Side-chain replacements in a minibinder against a pyrophosphokinase

The target is 2-amino-4-hydroxy-6-hydroxymethyldihydropteridine pyrophosphokinase from Alphaproteobacteria.

Target sequence: MILIGLGSNLAVPGIGGPLAVCTAALAALERRGLRVVARSRWYETAPVPVSDQPWFVNAVAQVESPLGPDGILSVLHAVEAEFGRVRQVVNEARVLDLDLLDHDGQRRDDAPMLPHPRMHLRAFVLLPLAELAPGWVHPVSGRRVDELIADLPPGQDARSIPDARIVDGRIVDGRIADV

Starting binder, the initial baseline: MTEQERKDRLRDELVLILLEGYFNALAEARRNAKGEADYDRQRAQLGDQFIAAVIKLHAAVHQ

Predicted structure:
């Protein structure tokens, strides 16, 4: 499975805040041939280390594509470039960050490093990932995502944004979408 | 809750509704497309429509 991490903590003029930016990013990934087959709920996550920076919105998405890791990374960079970089005012703020987390369990020691070298340390990756793919196993350590969560470094605040449930590769609200 | 927090939450709720509609429309296009080229065209159009809707939503909520 191909797993993409999404994150933003900055508004984009004309589009909106971090959530709107990340949803637009999903559409941009689709336009470039990365079919979004599933995603987690959206999470609000505190900066680490603690600071007065805006909170992030994060999610994990599963995509399908015939591209290898280098091709996926090129698409991610192209989508990031579409949103530009608005860093002149806030160096820690990110318009859009897209990370290649895993590509079919491949191990790469060179860029893009796979699995993502720090994903096992990050609540804003592991929490949405466990929701999306509860049976996921880290390709290097052989550890399940729930075991990795238990070993997370302390001091990370991440909480899902109240919304619909995940059902068969989509989040749906609980009112009618399953009928 | 501050007025700005209320507007932000309203915007987020509406964006998620738009996103659900967008992915539902993509699923319909995949089902109904007459070949890969037709699907690619519909996907591009749906993506453009979604982005335009997000832009319009942002303007409406913050005015």
């Amino acid at each position: 499975m191909i797993l993409i991490g999404l994150g933003s903590n900055l508004a984009v003029p004309g589009i909106g805040g971090p959530l709107a930016v990340c949803t637009a990013a999903l559409a941009a990934l689709e336009r470039r041939g990365l079919r979004v087959v599933a995603r987690s709920r959206w999470y609000e996550t505190a900066p680490v280390p603690v600071s007065d920076q805006p909170w992030f919105v994060n999610a994990v998405a599963q995509v399908e594509s015939p591209l290898g890791p280098d091709g996926i990374l090129s698409v991610l960079h192209a989508v990031e470039a579409e949103f530009g970089r608005v860093r002149q005012v806030v160096n820690e703020a990110r318009v859009l960050d897209l990370d290649l987390l895993d590509h079919d369990g491949q191990r790469r020691d060179d860029a893009p490093m796979l699995p993502h070298p720090r994903m096992h340390l990050r609540a804003f990756v592991l929490l949405p990932l466990a929701e999306l793919a509860p049976g996921w196993v880290h390709p290097v350590s052989g550890r399940r995502v729930d075991e990795l969560i238990a070993d997370l470094p302390p001091g990370q605040d991440a909480r899902s944004i109240p919304d619909a449930r995940i059902v068969d590769g989509r989040i749906v609200d609980g009112r009618i979408a399953d009928v | 809750m501050t007025e700005q927090e209320r507007k932000d939450r309203l915007r987020d709720e509406l964006v998620l509704i738009l996103l659900e509609g967008y992915f539902n429309a993509l699923a319909e296009a995949r089902r109904n497309a007459k070949g890969e080229a037709d699907y690619d065209r519909q996907r591009a159009q749906l993506g453009d429509q979604f982005i335009a809707a997000v832009i319009k939503l942002h303007a409406a909520v913050h005015q």

All structures and binding effects described here are computed rather than measured.

The predicted outcome for p.Tyr22Glu with p.Ile55Met, compared with the baseline, is a large loss. Binder Tyr22 rests on target Ala27, and binder Ile55 grazes target Gly14 and Ile15. The variant cannot be placed reliably. A carboxylate is plausibly a poor cover for alanine, although either replacement could be responsible.

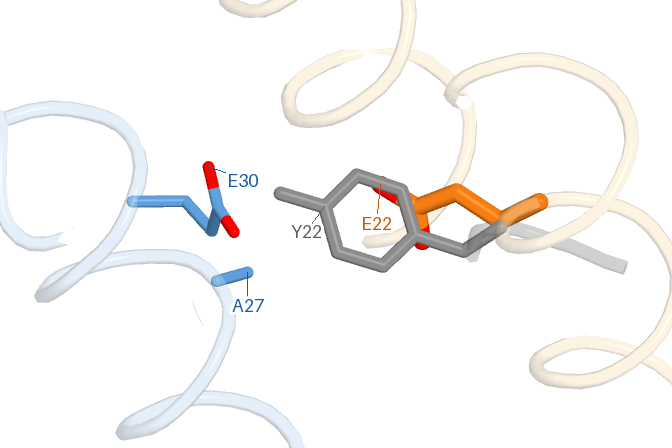
Here p.Tyr22Glu is overlaid on the baseline pose by target Ala27 and Glu30, with the old side chain gray, the new orange and target residues blue. The close-ups each come from a single predicted structure, whose polar contacts are dashed; some don't hold up in repeat predictions, and the text doesn't count them.

It seems from the prediction that the design with p.Phe50Pro and p.Ile55Glu binds much less strongly than the baseline. Binder Phe50 covers target Thr23 and Ala27, whereas neither new residue keeps a steady contact, and the pose changes. Proline removes the aromatic ring and probably disturbs the second helix.

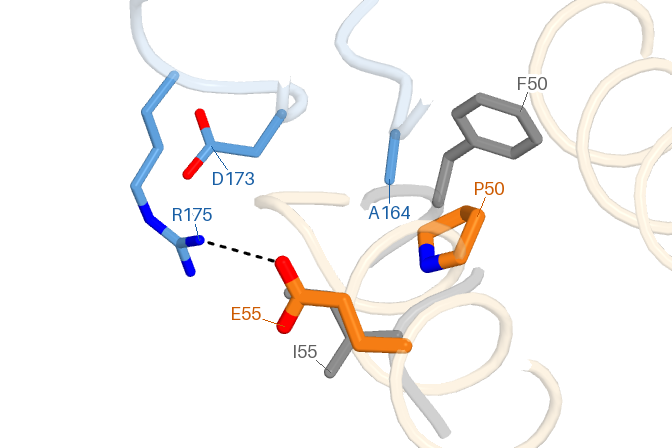
Both p.Phe50Pro and p.Ile55Glu appear with target Ala164, Asp173 and Arg175, the old binder overlaid on the new pose.

Judged against the baseline, p.Arg30Glu with p.Arg43Ala confers greatly diminished predicted binding. Binder Arg30 lies near the like-charged target Arg35, so glutamate looks attractive, but binder Arg43 hydrogen-bonds to the backbone of target Glu30, which an alanine side chain cannot do. No dependable pose emerges, perhaps for lack of that anchor.

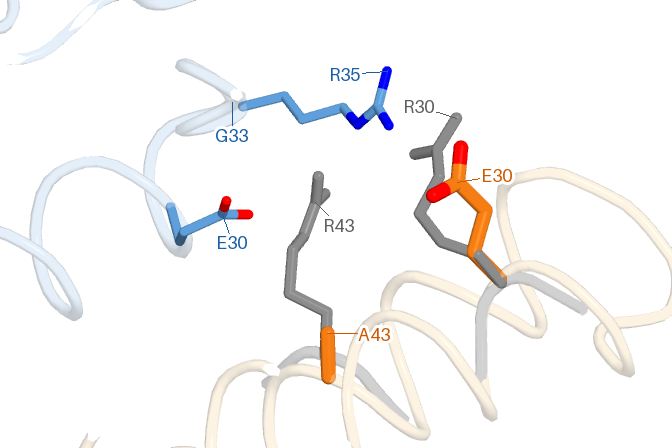
Both p.Arg30Glu and p.Arg43Ala are overlaid on the baseline pose by target Glu30, Gly33 and Arg35.

The computed outcome for p.Leu19Phe with p.Arg30Lys, relative to the baseline, is a wash, and neither is kept. Binder Phe19 retains leucine's contacts with target Thr23 and Leu26 and also reaches Arg39 and Trp42. Binder Lys30 leaves target Arg35, which pairs with binder Glu36. However, binder Leu16 loses target Trp42 and binder Phe23 shifts off target Leu26, so gains and losses may cancel.

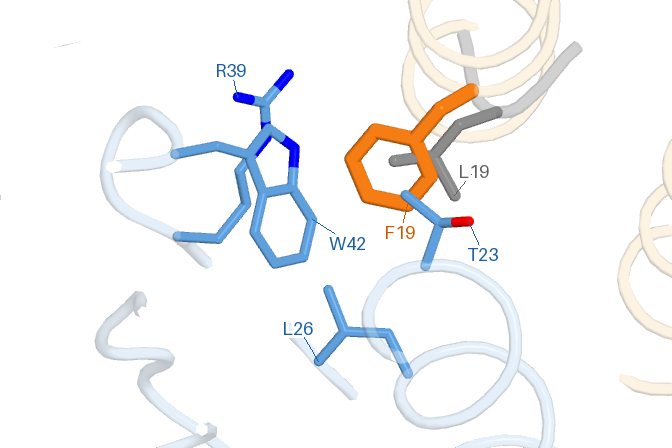
The replacement p.Leu19Phe appears with target Thr23, Leu26, Arg39 and Trp42.

The design with p.Arg30Ile and p.Asp48Glu is expected to bind far less strongly than the baseline. The original residues touch target Arg35 and, faintly, Arg31, respectively, while the variant's placement is uncertain. Removing a repulsion and keeping an acid looks harmless, so the contacts do not explain this result.

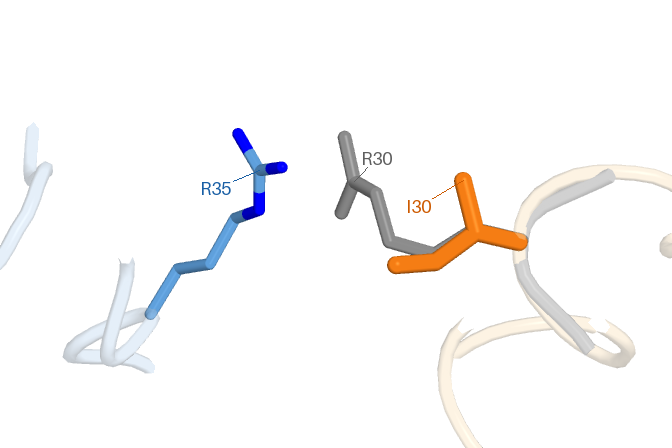
The replacement p.Arg30Ile is overlaid on the baseline pose by target Arg35.

Against the baseline, p.Leu16Tyr with p.Ile55Leu confers much weaker modelled binding. Binder Leu16 nestles against target Leu19, Trp42 and Asp163, whereas binder Ile55 is peripheral. Tyrosine may be too bulky for the leucine's site, but there is no trustworthy complex to confirm this.

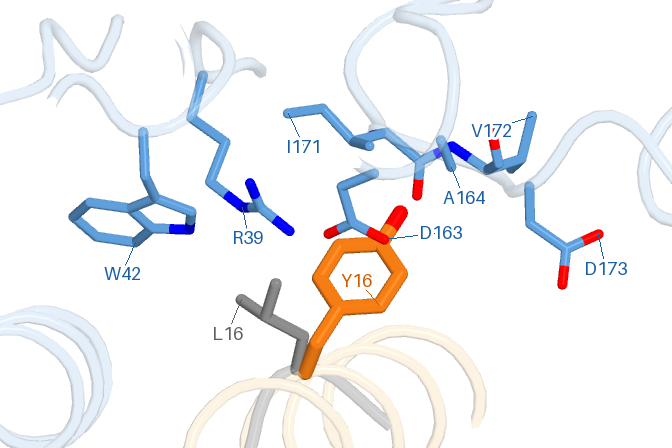
The replacement p.Leu16Tyr is overlaid on the baseline pose by target Arg39, Trp42 and Asp163.

For p.Asn24Tyr with p.Gly47Asn, the predicted outcome against the baseline is a heavy loss. Binder Asn24 has no lasting target contact, and binder Gly47 only brushes target Arg31. The variant finds no clear binding position. A side chain at binder position 47 might crowd the interface, though such sparse contacts explain little.

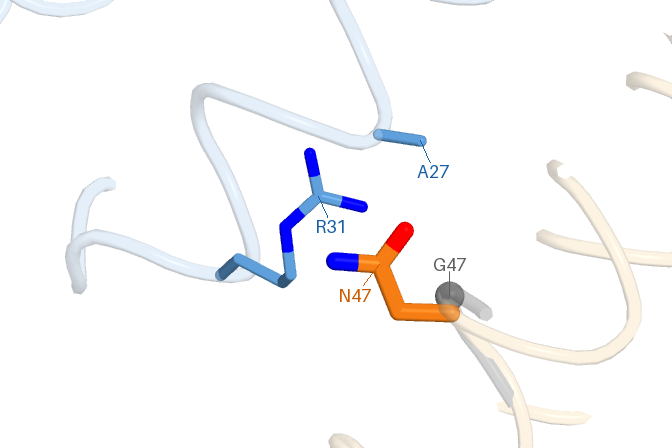
The replacement p.Gly47Asn is overlaid on the baseline pose by target Ala27 and Arg31.

It seems that the design with p.Leu16Lys and p.Phe23Tyr, as modelled, binds far less strongly than the baseline. Lysine brings charge to the site beside target Leu19 and Trp42, and tyrosine adds a hydroxyl to a ring lying against target Leu26, Glu30 and Val36. Burying either polar group could be costly, but the new contacts are unresolved.

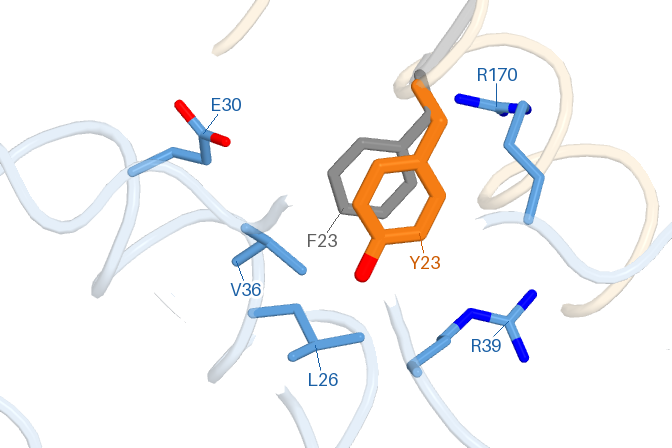
The replacement p.Phe23Tyr is overlaid on the baseline pose by target Leu26, Glu30 and Val36.

Judged against the baseline, p.Leu16Phe with p.Arg30Tyr sharply reduces predicted binding. Rings replace the side chains facing target Trp42 and Arg35, and no convincing pose results. Tyrosine, lysine and phenylalanine at binder position 16 all accompany large losses, suggesting that leucine's shape matters, although none is tested alone.

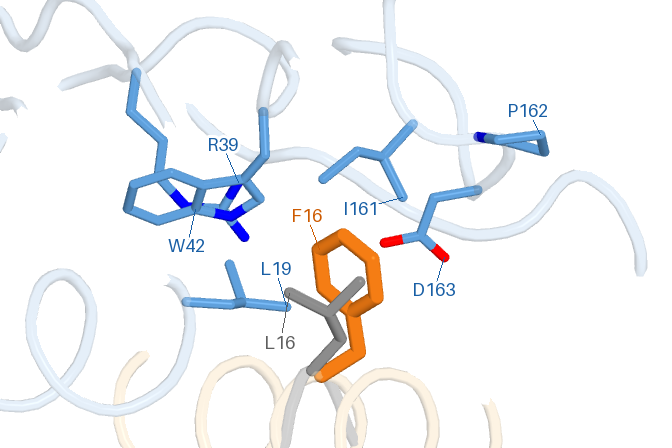
The replacement p.Leu16Phe is overlaid on the baseline pose by target Leu19, Trp42 and Asp163.

The modelled outcome for p.Arg43Lys with p.Asp48Tyr is a large loss from the baseline. Lysine keeps the charge of binder Arg43 but may miss its hydrogen bond to target Glu30, while tyrosine removes an acid near target Arg31. With the variant's placement in doubt, both explanations remain open.

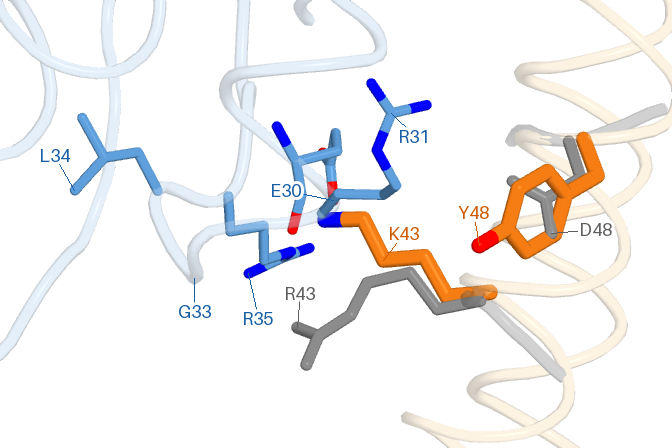
Both p.Arg43Lys and p.Asp48Tyr are overlaid on the baseline pose by target Glu30, Arg31 and Arg35.

The design with p.Leu26Ile and p.Arg30Lys is predicted to bind much less strongly than the baseline. Binder Leu26 leans on target Glu30, and the variant has no reliable pose. Because binder Lys30 is tolerated alongside Phe19, suspicion falls on isoleucine, whose branching near the backbone suits helices less well. Still, Phe19 could have masked a cost of lysine.

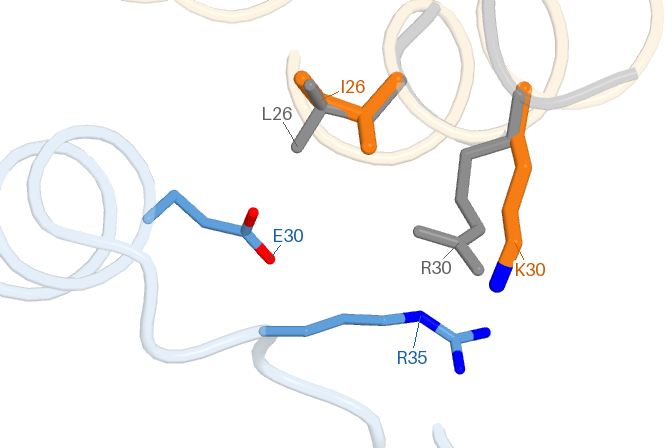
Both p.Leu26Ile and p.Arg30Lys are overlaid on the baseline pose by target Glu30 and Arg35.

Compared with the baseline, p.Val15Tyr with p.Asn24Tyr confers greatly diminished computed binding. Binder Val15 fits against the small target residues Ala20 and Thr23, where a large ring may hold the helices apart. The new arrangement is uncertain, and binder Tyr24, present in an earlier loss, may contribute.

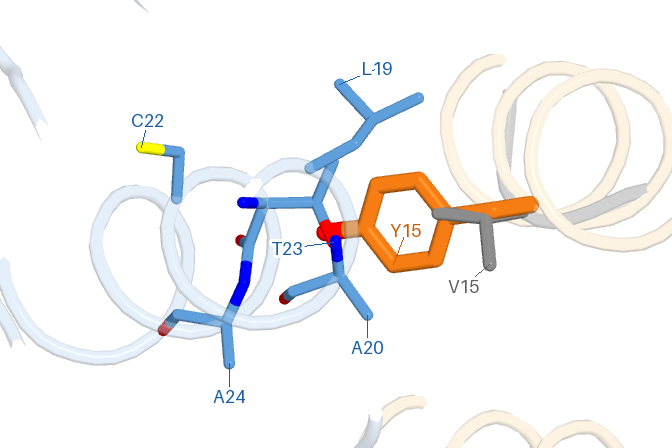
The replacement p.Val15Tyr is overlaid on the baseline pose by target Leu19, Ala20 and Thr23.

The predicted outcome for p.Arg11Asn with p.Tyr39Glu, against the baseline, is a large gain, and this design becomes the baseline. Binder Arg11 skims target Gly17, and Asn11 instead skims target Ala20. Binder Glu39 gives up tyrosine's faint contact with target Glu30, while binder Val54 newly meets target Ile15. These modest changes do not account for so large an effect.

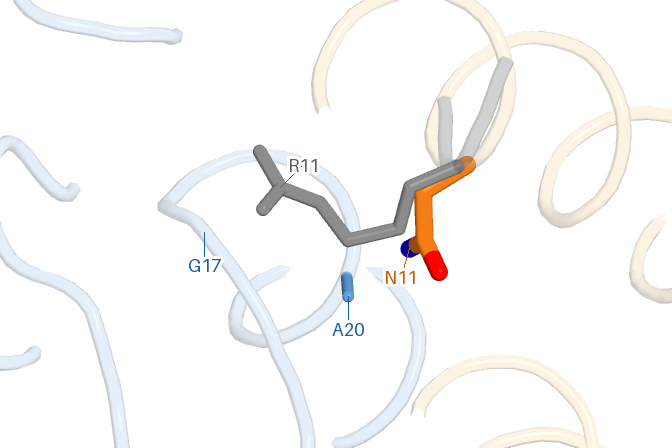
The replacement p.Arg11Asn appears with target Gly17 and Ala20.

It seems from the computation that the design adding p.Tyr22Lys and p.Arg43His binds far less strongly than the new baseline. There, binder Tyr22 covers target Ala27 and binder Arg43 only grazes target Glu30. The variant cannot be positioned with confidence. As with glutamate, a charged residue at binder position 22 may substitute poorly for the ring, though histidine could also matter.

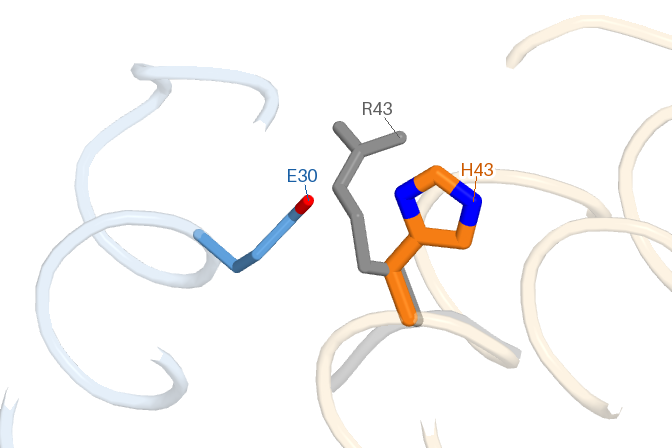
The replacement p.Arg43His is overlaid on the baseline pose by target Glu30.

Judged against the baseline, p.Asn11Arg with p.Val15Leu confers diminished predicted binding. Binder Leu15 adds target Leu19 to valine's contacts with Ala20 and Thr23, and binder Glu20 gains a salt bridge to target Arg165. Yet the restored binder Arg11 loses asparagine's light touch on target Ala20, and binder Val54 leaves target Ile15. New contacts do not guarantee improvement.

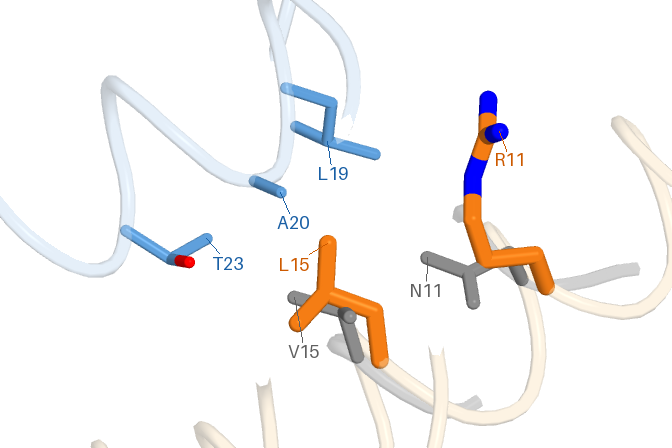
Both p.Asn11Arg and p.Val15Leu appear with target Leu19, Ala20 and Thr23.

For p.Phe23Gly with p.Val54Leu, the computed outcome against the baseline is a gain, and both are carried forward. Glycine surrenders the ring's contacts with target Leu26 and Val36, while binder position 54 moves from target Ile15 to Ala24. Binder Asp40 gains a salt bridge to target Arg35, and binder Arg43 settles against target Glu30 and hydrogen-bonds to the backbone of target Val36. Removing the ring may let the helices reseat, but leucine could equally drive the change.

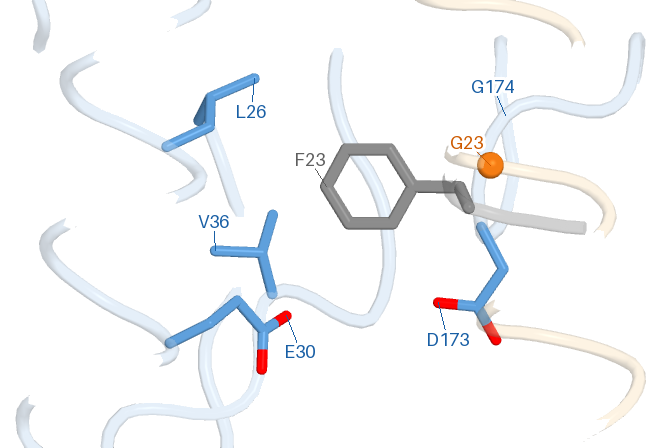
The replacement p.Phe23Gly appears with target Leu26, Glu30 and Val36.

The best design overall carries p.Arg11Asn, p.Phe23Gly, p.Tyr39Glu and p.Val54Leu. It is predicted to bind far better than the start, with a confidently modelled interface.

Final sequence: MTEQERKDRLNDELVLILLEGYGNALAEARRNAKGEADEDRQRAQLGDQFIAALIKLHAAVHQ

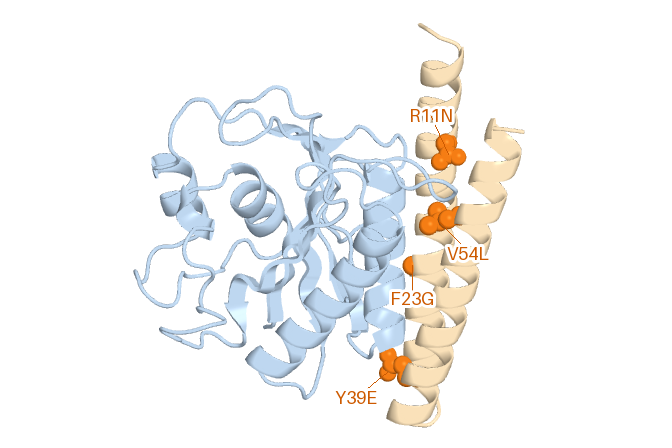
The whole final complex shows the target in pale blue, the binder in pale orange and side chains differing from the start as orange spheres.

The predictions favor a nonpolar binder face along the target helix running from Leu19 to Ala27. On the binder's first helix, this means moderately sized aliphatic residues at Val15 and Leu16, leucine or possibly phenylalanine at position 19, and the ring of Tyr22. On its second helix, Phe50, Ile51 and Leu54 cover target Thr23, Ala24 and Ala27. Binder Asp12 meets target Leu19, and binder His58 meets target Gly14 and Ile15.

Beside this face, the predictions favor complementary charges: binder Asp40 with target Arg35, binder Arg43 with target Glu30, binder Asp48 with target Arg31, and binder Arg30 with target Glu64. They also favor the binder pairs Asn11 with Glu39 and Gly23 with Leu54. They disfavor rings at binder positions 15 and 16, charge at 16 and 22, proline at 50 and the loss of Arg43. Because every replacement is tested with a partner, these single-position preferences remain inferences.